Fitting a nanobody to a polyhydroxyalkanoic acid system protein

A largely nonpolar surface offers few hydrogen bonds to position a binder, so recognition depends heavily on shape. That was the problem posed by this site on a polyhydroxyalkanoic acid system protein from Methylobacterium, where hydrophobic residues from helices, strands and loops lay beside a few polar groups.

Target sequence: MAKQIVITVPHSLATEEVRRRLDRHTDWAKRRLEKDNIKIAIEDWHGNARGFAARALGQNVSGSLDIGEDALRLTAALPLTLGLFSPVLEAAARHYAAELLA

Starting nanobody: EVQLVESGGGLVQPGGSLRLSCAASGRTGGIFFMGWFRQAPGQEREFVALILWRSGITDYSDSAKGRFTISRDNAKNTVYLQMNSLKPEDTGVYFCAAAYLNRIFNPYWGQGTQVTVSS

Predicted complex (target, then binder):
Amino acid sequence: MAKQIVITVPHSLATEEVRRRLDRHTDWAKRRLEKDNIKIAIEDWHGNARGFAARALGQNVSGSLDIGEDALRLTAALPLTLGLFSPVLEAAARHYAAELLA
Amino acid sequence: EVQLVESGGGLVQPGGSLRLSCAASGRTGGIFFMGWFRQAPGQEREFVALILWRSGITDYSDSAKGRFTISRDNAKNTVYLQMNSLKPEDTGVYFCAAAYLNRIFNPYWGQGTQVTVSS
């Protein structure tokens, strides 16, 4: 059982530009998270969508990222017992996505 | 190895205000977020407010928006919750939480401070 979090961040960029920004930062972001003992696996692009899975201290988060024409959509699945902390994840993800797309 | 100590709870009438404090000590470098959660008798703990430590970005539960304000003092490693226009529904034990990024789902918790809003 999992709680689904959906975050929609508006953008006014071409979808190829959003994708380029995401690709540019992928290796850097992965290295930074691994220094915090967060292992992240990022799938190849399938159209404008890409899946991911992250693991830290026995906890798992998985999801997908979908680049729309006017918004970036991030979907993540959490175990139901961890839903209490979903606001923290949402705040962080929304903030960093907005910075990326500005 | 982060210790959190809350203070500022008490008994207040509806419409009143309280200011909670939470001081962090120990290995406080690298804290990713601090926040407030609350638990009423017979209820599950629920989110109230958060602050992302380095950026200062805040967020609130629907019930807290417009009435509560989270703020921080970096020099003292302390977070505050200003609670205005208090309602009986706000009654409960308020817990401070802090975590490193890789501990978001298993943060350090304070002991809690009781807030009672009653006529």
């Amino acid at each position: 059982m999992a709680k689904q979090i959906v975050i929609t961040v508006p953008h006014s960029l071409a979808t190829e530009e959003v994708r380029r920004r995401l690709d540019r930062h992928t290796d850097w972001a992965k290295r930074r998270l691994e220094k915090d003992n967060i292992k992240i696996a990022i799938e190849d692009w399938h159209g404008n969508a890409r899946g991911f899975a992250a693991r830290a201290l026995g906890q798992n988060v998985s999801g997908s990222l979908d680049i729309g024409e006017d918004a970036l959509r991030l979907t993540a699945a959490l175990p139901l017992t961890l839903g209490l902390f979903s606001p923290v994840l949402e705040a962080a993800a929304r903030h960093y996505a907005a910075e990326l797309l500005a | 190895e982060v210790q959190l100590v809350e203070s500022g709870g008490g008994l207040v009438q509806p419409g009143g205000s309280l200011r909670l404090s939470c001081a962090a000590s120990g290995r406080t470098g690298g804290i990713f977020f601090m926040g407030w959660f609350r638990q009423a008798p017979g209820q599950e703990r629920e989110f109230v407010a958060l602050i992302l430590w380095r950026s200062g970005i805040t967020d609130y539960s629907d019930s807290a928006k417009g009435r509560f304000t989270i703020s921080r003092d970096n020099a003292k490693n302390t977070v505050y919750l200003q609670m205005n226009s208090l309602k009986p529904e706000d009654t409960g034990v308020y817990f401070c939480a802090a975590a490193y990024l890789n501990r978001i789902f298993n943060p350090y918790w304070g002991q809690g401070t009781q807030v009672t809003v009653s006529s």

Residues are numbered sequentially along each chain, not by an antibody scheme. All structures and binding effects were computed, not measured, and may be mistaken. Each mutant was made from the best design so far and compared with it.

1. The change L50->I altered a CDR2 leucine that lay against the target's P87, V88 and A91. Predicted affinity was essentially unchanged, and the starting design was retained. Isoleucine touched only V88, which the binder's F32 now also reached. A similarly sized aliphatic side chain apparently served about as well.

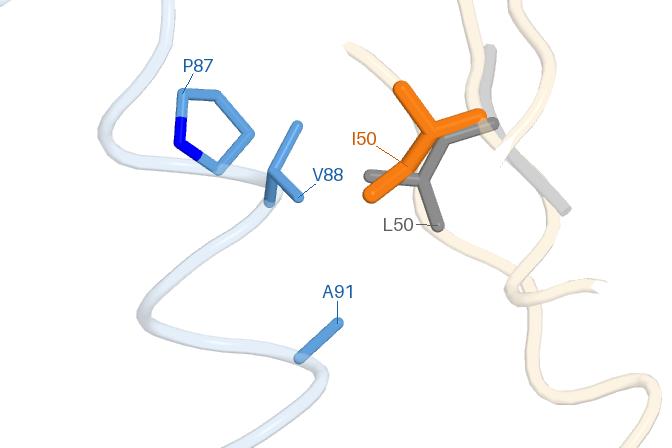
L50->I beside target P87, V88 and A91, with the old side chain gray, the new one orange and target residues blue. Only one of the repeated predictions is pictured each time, with dashes for its possible hydrogen bonds; the discussion ignores those that don't recur across predictions.

2. In CDR3, I104->A shortened a side chain that rested on the target's V88 and L89. Predicted affinity decreased sharply, and no reliable binding geometry emerged. A methyl group was probably too small to cover these two hydrophobic residues.

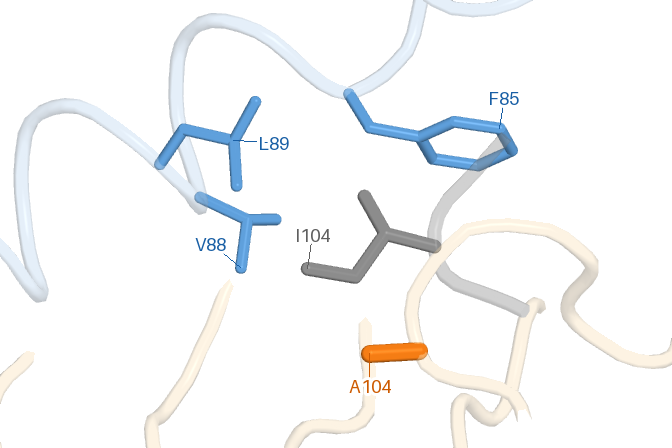
I104->A with target F85, V88 and L89.

3. The neighboring F105 reached the target's Q59, V61, L78, L82, F85 and L89, and was changed by F105->M. The predicted effect was negative. Methionine kept only L82, F85 and L89. Although nonpolar, its flexible, unbranched chain may have settled less firmly into this pocket.

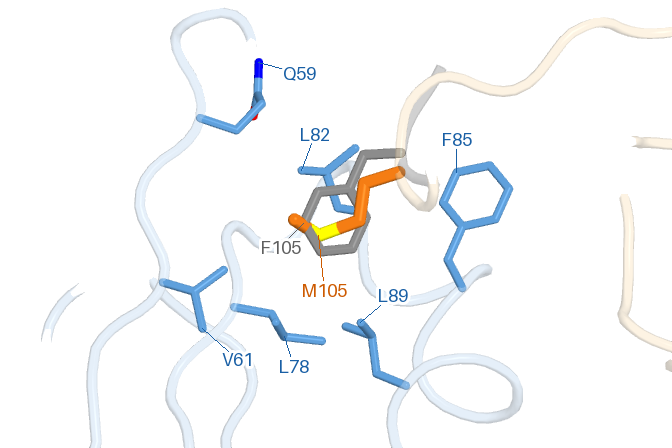
F105->M with target Q59, V61, L78, L82, F85 and L89.

4. F105->G removed the same side chain from that pocket altogether. Predicted affinity fell steeply, and the complex could not be modelled with confidence. Glycine presumably left the pocket empty and loosened the loop as well.

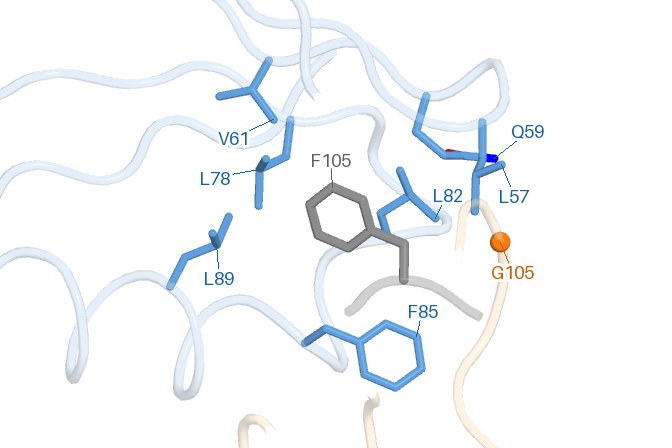
F105->G laid onto the earlier design's pose, with target residues including V61, L82, F85 and L89.

5. P107->A replaced a CDR3 proline that sat against the target's F85. The predicted effect was strongly negative, with no dependable pose. Proline both offers a nonpolar ring and restricts the backbone, so the change may have cost packing, loop shape or both.

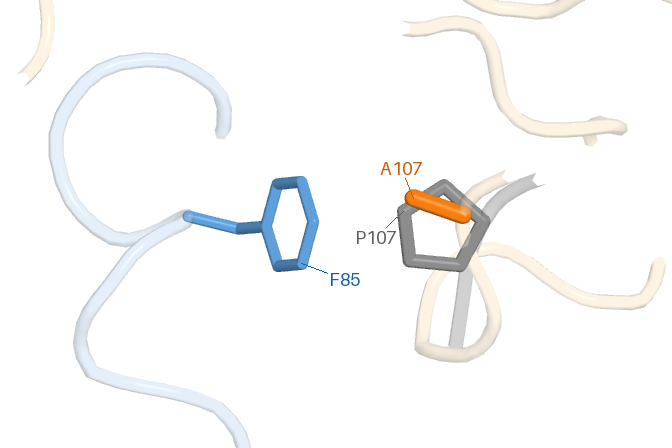
P107->A with target F85.

6. L50->F put an aromatic ring where leucine had met the target's P87, V88 and A91. Predicted affinity decreased. Phenylalanine touched the same residues, but the binder's L52 lost its contact with A91. The larger ring may have held the rest of CDR2 away from the helix.

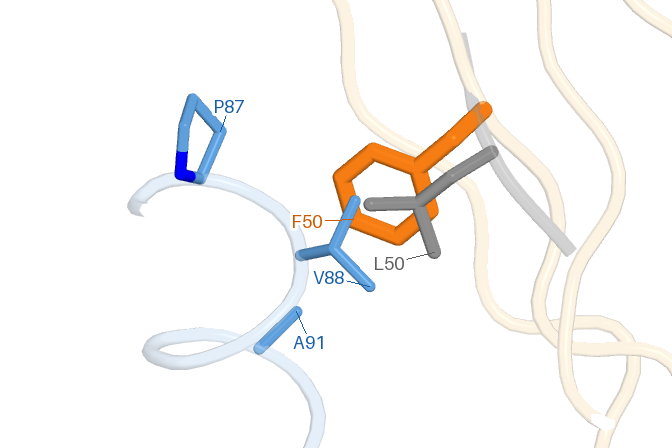
L50->F with target P87, V88 and A91.

7. L50->E introduced a charge at the same position, facing the target's P87, V88 and A91. A large decrease in predicted affinity followed. The nanobody adopted a different pose, in which glutamate only grazed P87 and A91. This nonpolar patch probably could not repay the cost of stripping water from a carboxylate.

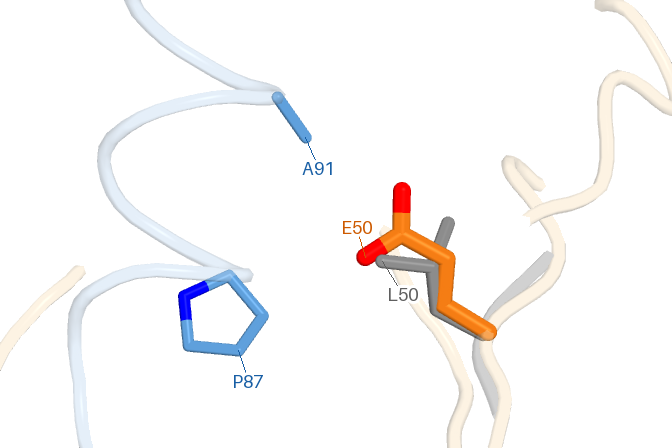
L50->E with target P87 and A91, the old binder laid onto the new pose.

8. In CDR1, F32->M exchanged a ring that lay on the target's A92 for a flexible chain. The predicted effect was strongly negative, and the model gave no trustworthy placement. Hydrophobicity alone seemed insufficient here, perhaps because a flat, rigid ring covered the helix better.

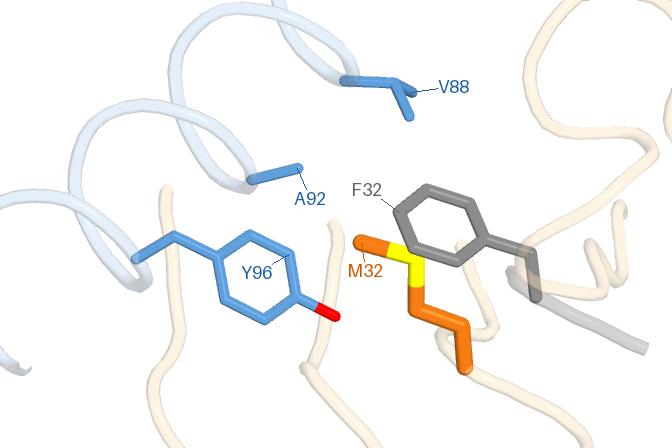
F32->M with target V88, A92 and Y96.

9. The CDR3 residue N102, changed by N102->D, had hydrogen-bonded to the backbone of the target's D36 and touched I38. Predicted affinity decreased greatly, leaving no credible pose. Aspartate resembles asparagine in shape but cannot donate a side-chain hydrogen bond, and its charge may also have repelled D36.

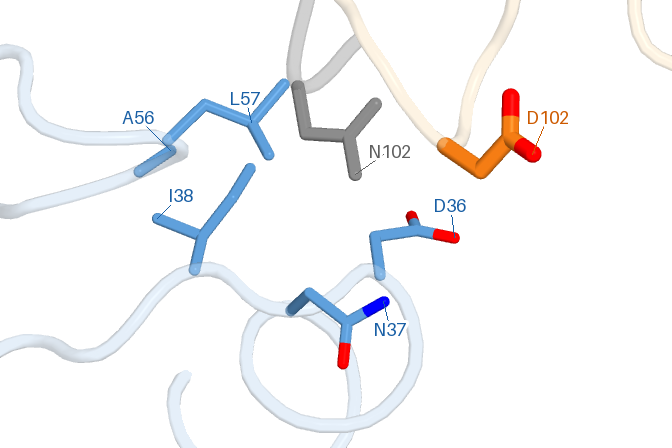
N102->D laid onto the earlier design's pose, with target residues including D36, N37 and I38.

10. F33->W enlarged a CDR1 side chain that contacted the target's V88. Predicted affinity increased, and this mutant became the best design so far. Tryptophan kept V88 and also reached F85, while the binder's S55 gained a contact with the target's H95. The broader ring probably buried more of the exposed hydrophobic surface.

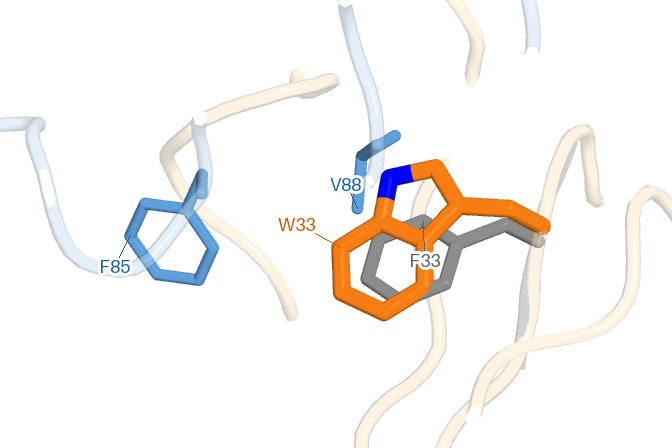
F33->W with target F85 and V88.

11. With W33 carried forward, F32->Y added a hydroxyl to a ring that now touched the target's A92 and Y96. The predicted effect was neutral, so phenylalanine stayed. Tyrosine retained A92 but not Y96. Taken with the methionine mutant, this suggested that the aromatic ring was what mattered.

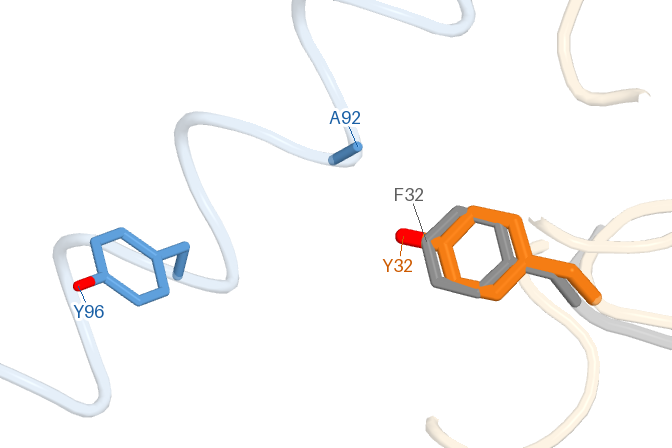
F32->Y with target A92 and Y96.

12. F105->Y added a hydroxyl to the ring lodged among the target's V61, L78, L82, F85 and L89. Predicted affinity decreased. Tyrosine hydrogen-bonded to the backbone of A56 and touched A56, L57 and Q59, keeping only L82 and F85 of its former partners. The binder's N102 lost its bond to D36, and its R103 left the target's L57. The hydroxyl apparently drew the ring partly out of the pocket, at a cost that the new bond did not cover.

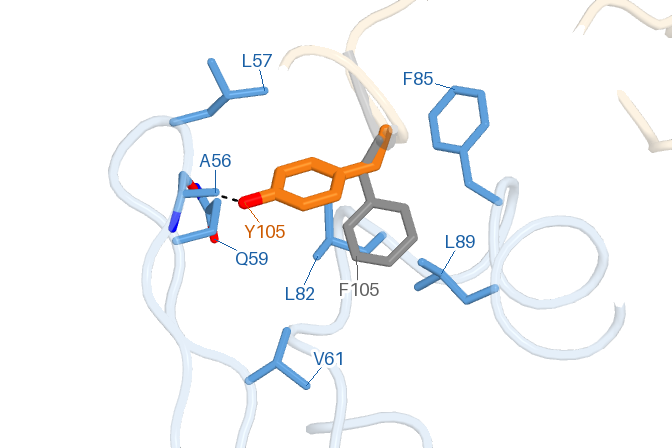
F105->Y with target residues including A56, L57, Q59, L82 and F85.

13. L101->N placed an amide at a CDR3 position where leucine had covered the target's L33 and I38. The predicted effect was strongly negative. Asparagine merely brushed D36, and the binder's F32 lost A92 and Y96. The binder's N102 now bonded to D36 through its own backbone instead, while its I104 and N106 met the target's I38 and L57, respectively. Losing a hydrophobic anchor probably let the interface rearrange.

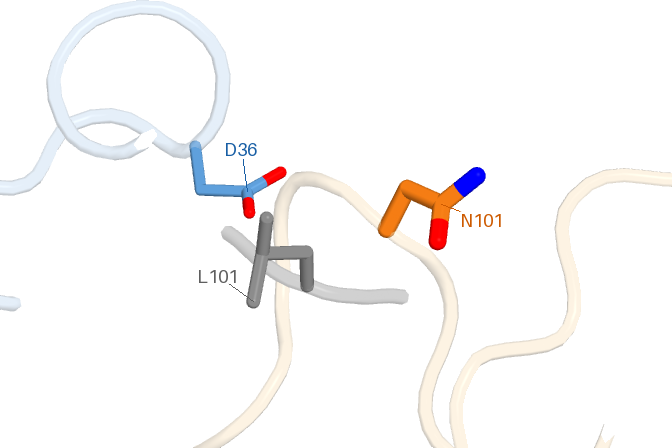
L101->N with target D36, the old binder laid onto the new pose.

14. L52->V shortened a CDR2 side chain resting on the target's A91. Predicted affinity stayed about level, and the change was not kept. Valine touched A91 and H95, and H95 also gained a contact with the binder's F32 and a hydrogen bond with its S55. However, the binder's D59 came close to the like-charged target E90, and its W109 lost the target's L84. These gains and losses may have cancelled.

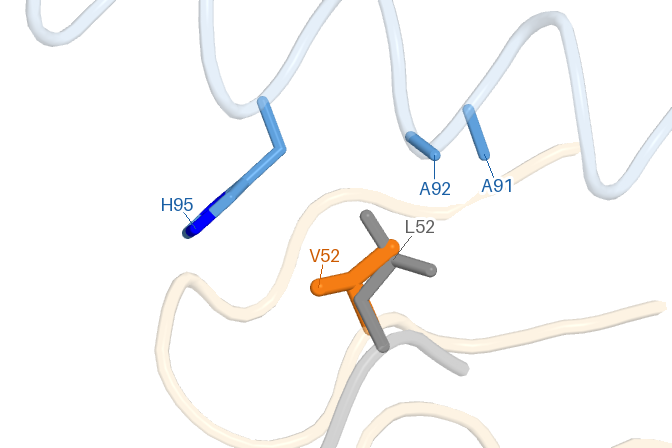
L52->V with target A91, A92 and H95.

15. I57->L moved the branch point of a CDR2 side chain that leaned on the target's H95. There was no appreciable predicted effect, and isoleucine was retained. Leucine made the same contact, suggesting that the exact branching mattered little here.

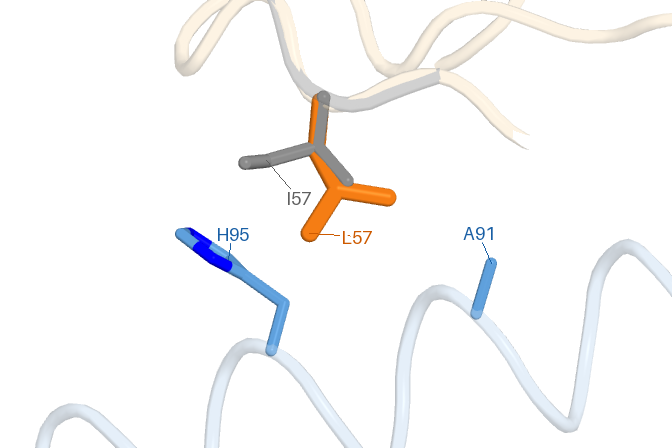
I57->L with target A91 and H95.

16. N102->D was made again, now alongside W33, where asparagine touched the target's D36 and I38 and bonded to the D36 backbone. Once more, predicted affinity decreased sharply and no convincing pose was found. The added tryptophan packing apparently could not offset a lost donor and a charge near D36.

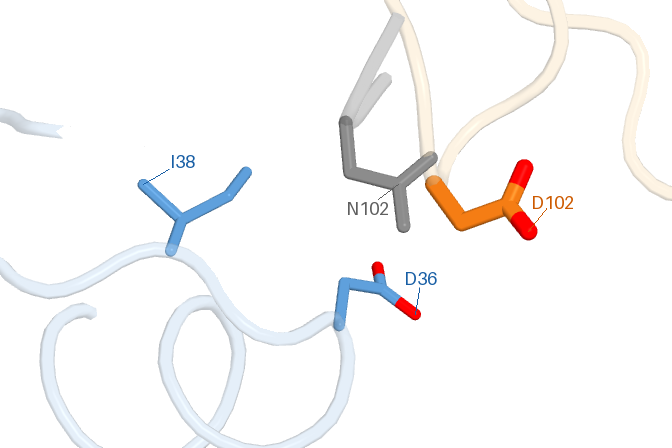
N102->D laid onto the earlier design's pose, with target D36 and I38.

17. F105->L substituted a branched aliphatic side chain for the ring among the target's V61, L78, L82, F85 and L89. The predicted effect was positive, and the change was kept. Leucine touched Q59, L82, F85 and L89, and the backbones of the binder's N102, I104 and L105 all formed hydrogen bonds with the target's Q59. N102 also reached the target's L57. Leucine gave up V61 and L78, as methionine had, so that loss alone could not explain the earlier result. Its compact shape may have filled the pocket while letting CDR3 settle against the strand bearing Q59.

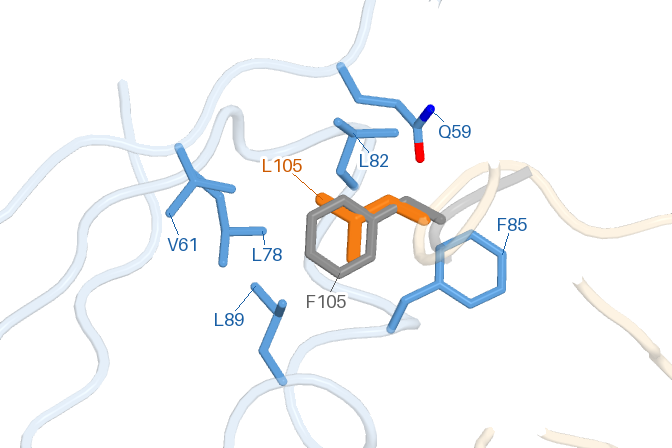
F105->L with target Q59, V61, L78, L82, F85 and L89.

The best design overall carried F33->W + F105->L. Its predicted affinity exceeded that of the starting nanobody, and its interface was modelled with confidence.

Final nanobody: EVQLVESGGGLVQPGGSLRLSCAASGRTGGIFWMGWFRQAPGQEREFVALILWRSGITDYSDSAKGRFTISRDNAKNTVYLQMNSLKPEDTGVYFCAAAYLNRILNPYWGQGTQVTVSS

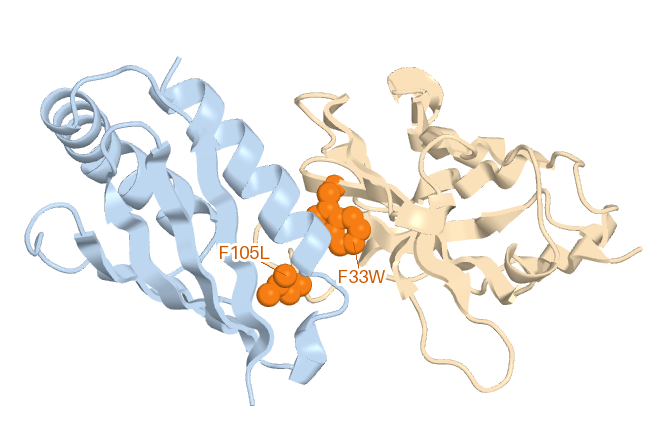
The final complex, with the target pale blue, the binder pale orange and side chains that differ from the start as orange spheres.

For this target, the predictions favored close nonpolar packing around F85, V88 and L89, bordered by hydrogen bonds to D36 and Q59. CDR3 carried much of that interface, with leucine at binder position 101, a neutral asparagine at 102, isoleucine at 104, a compact, branched leucine at 105 and proline at 107. CDR1 did best with phenylalanine or tyrosine at 32 and the broad ring of tryptophan at 33. In CDR2, position 50 suited leucine or isoleucine, while 52 and 57 tolerated conservative aliphatic changes. The framework residues F37, F47 and W109 covered the target's L84, F85 and P87 but were never varied.

The predictions disfavored cutting the CDR3 anchors down to alanine or glycine, putting methionine at 32 or 105, and adding bulk at 50. They also weighed against polar groups at 50, 101 or 105, where the target is mainly hydrophobic, and against a negative charge beside the target's D36.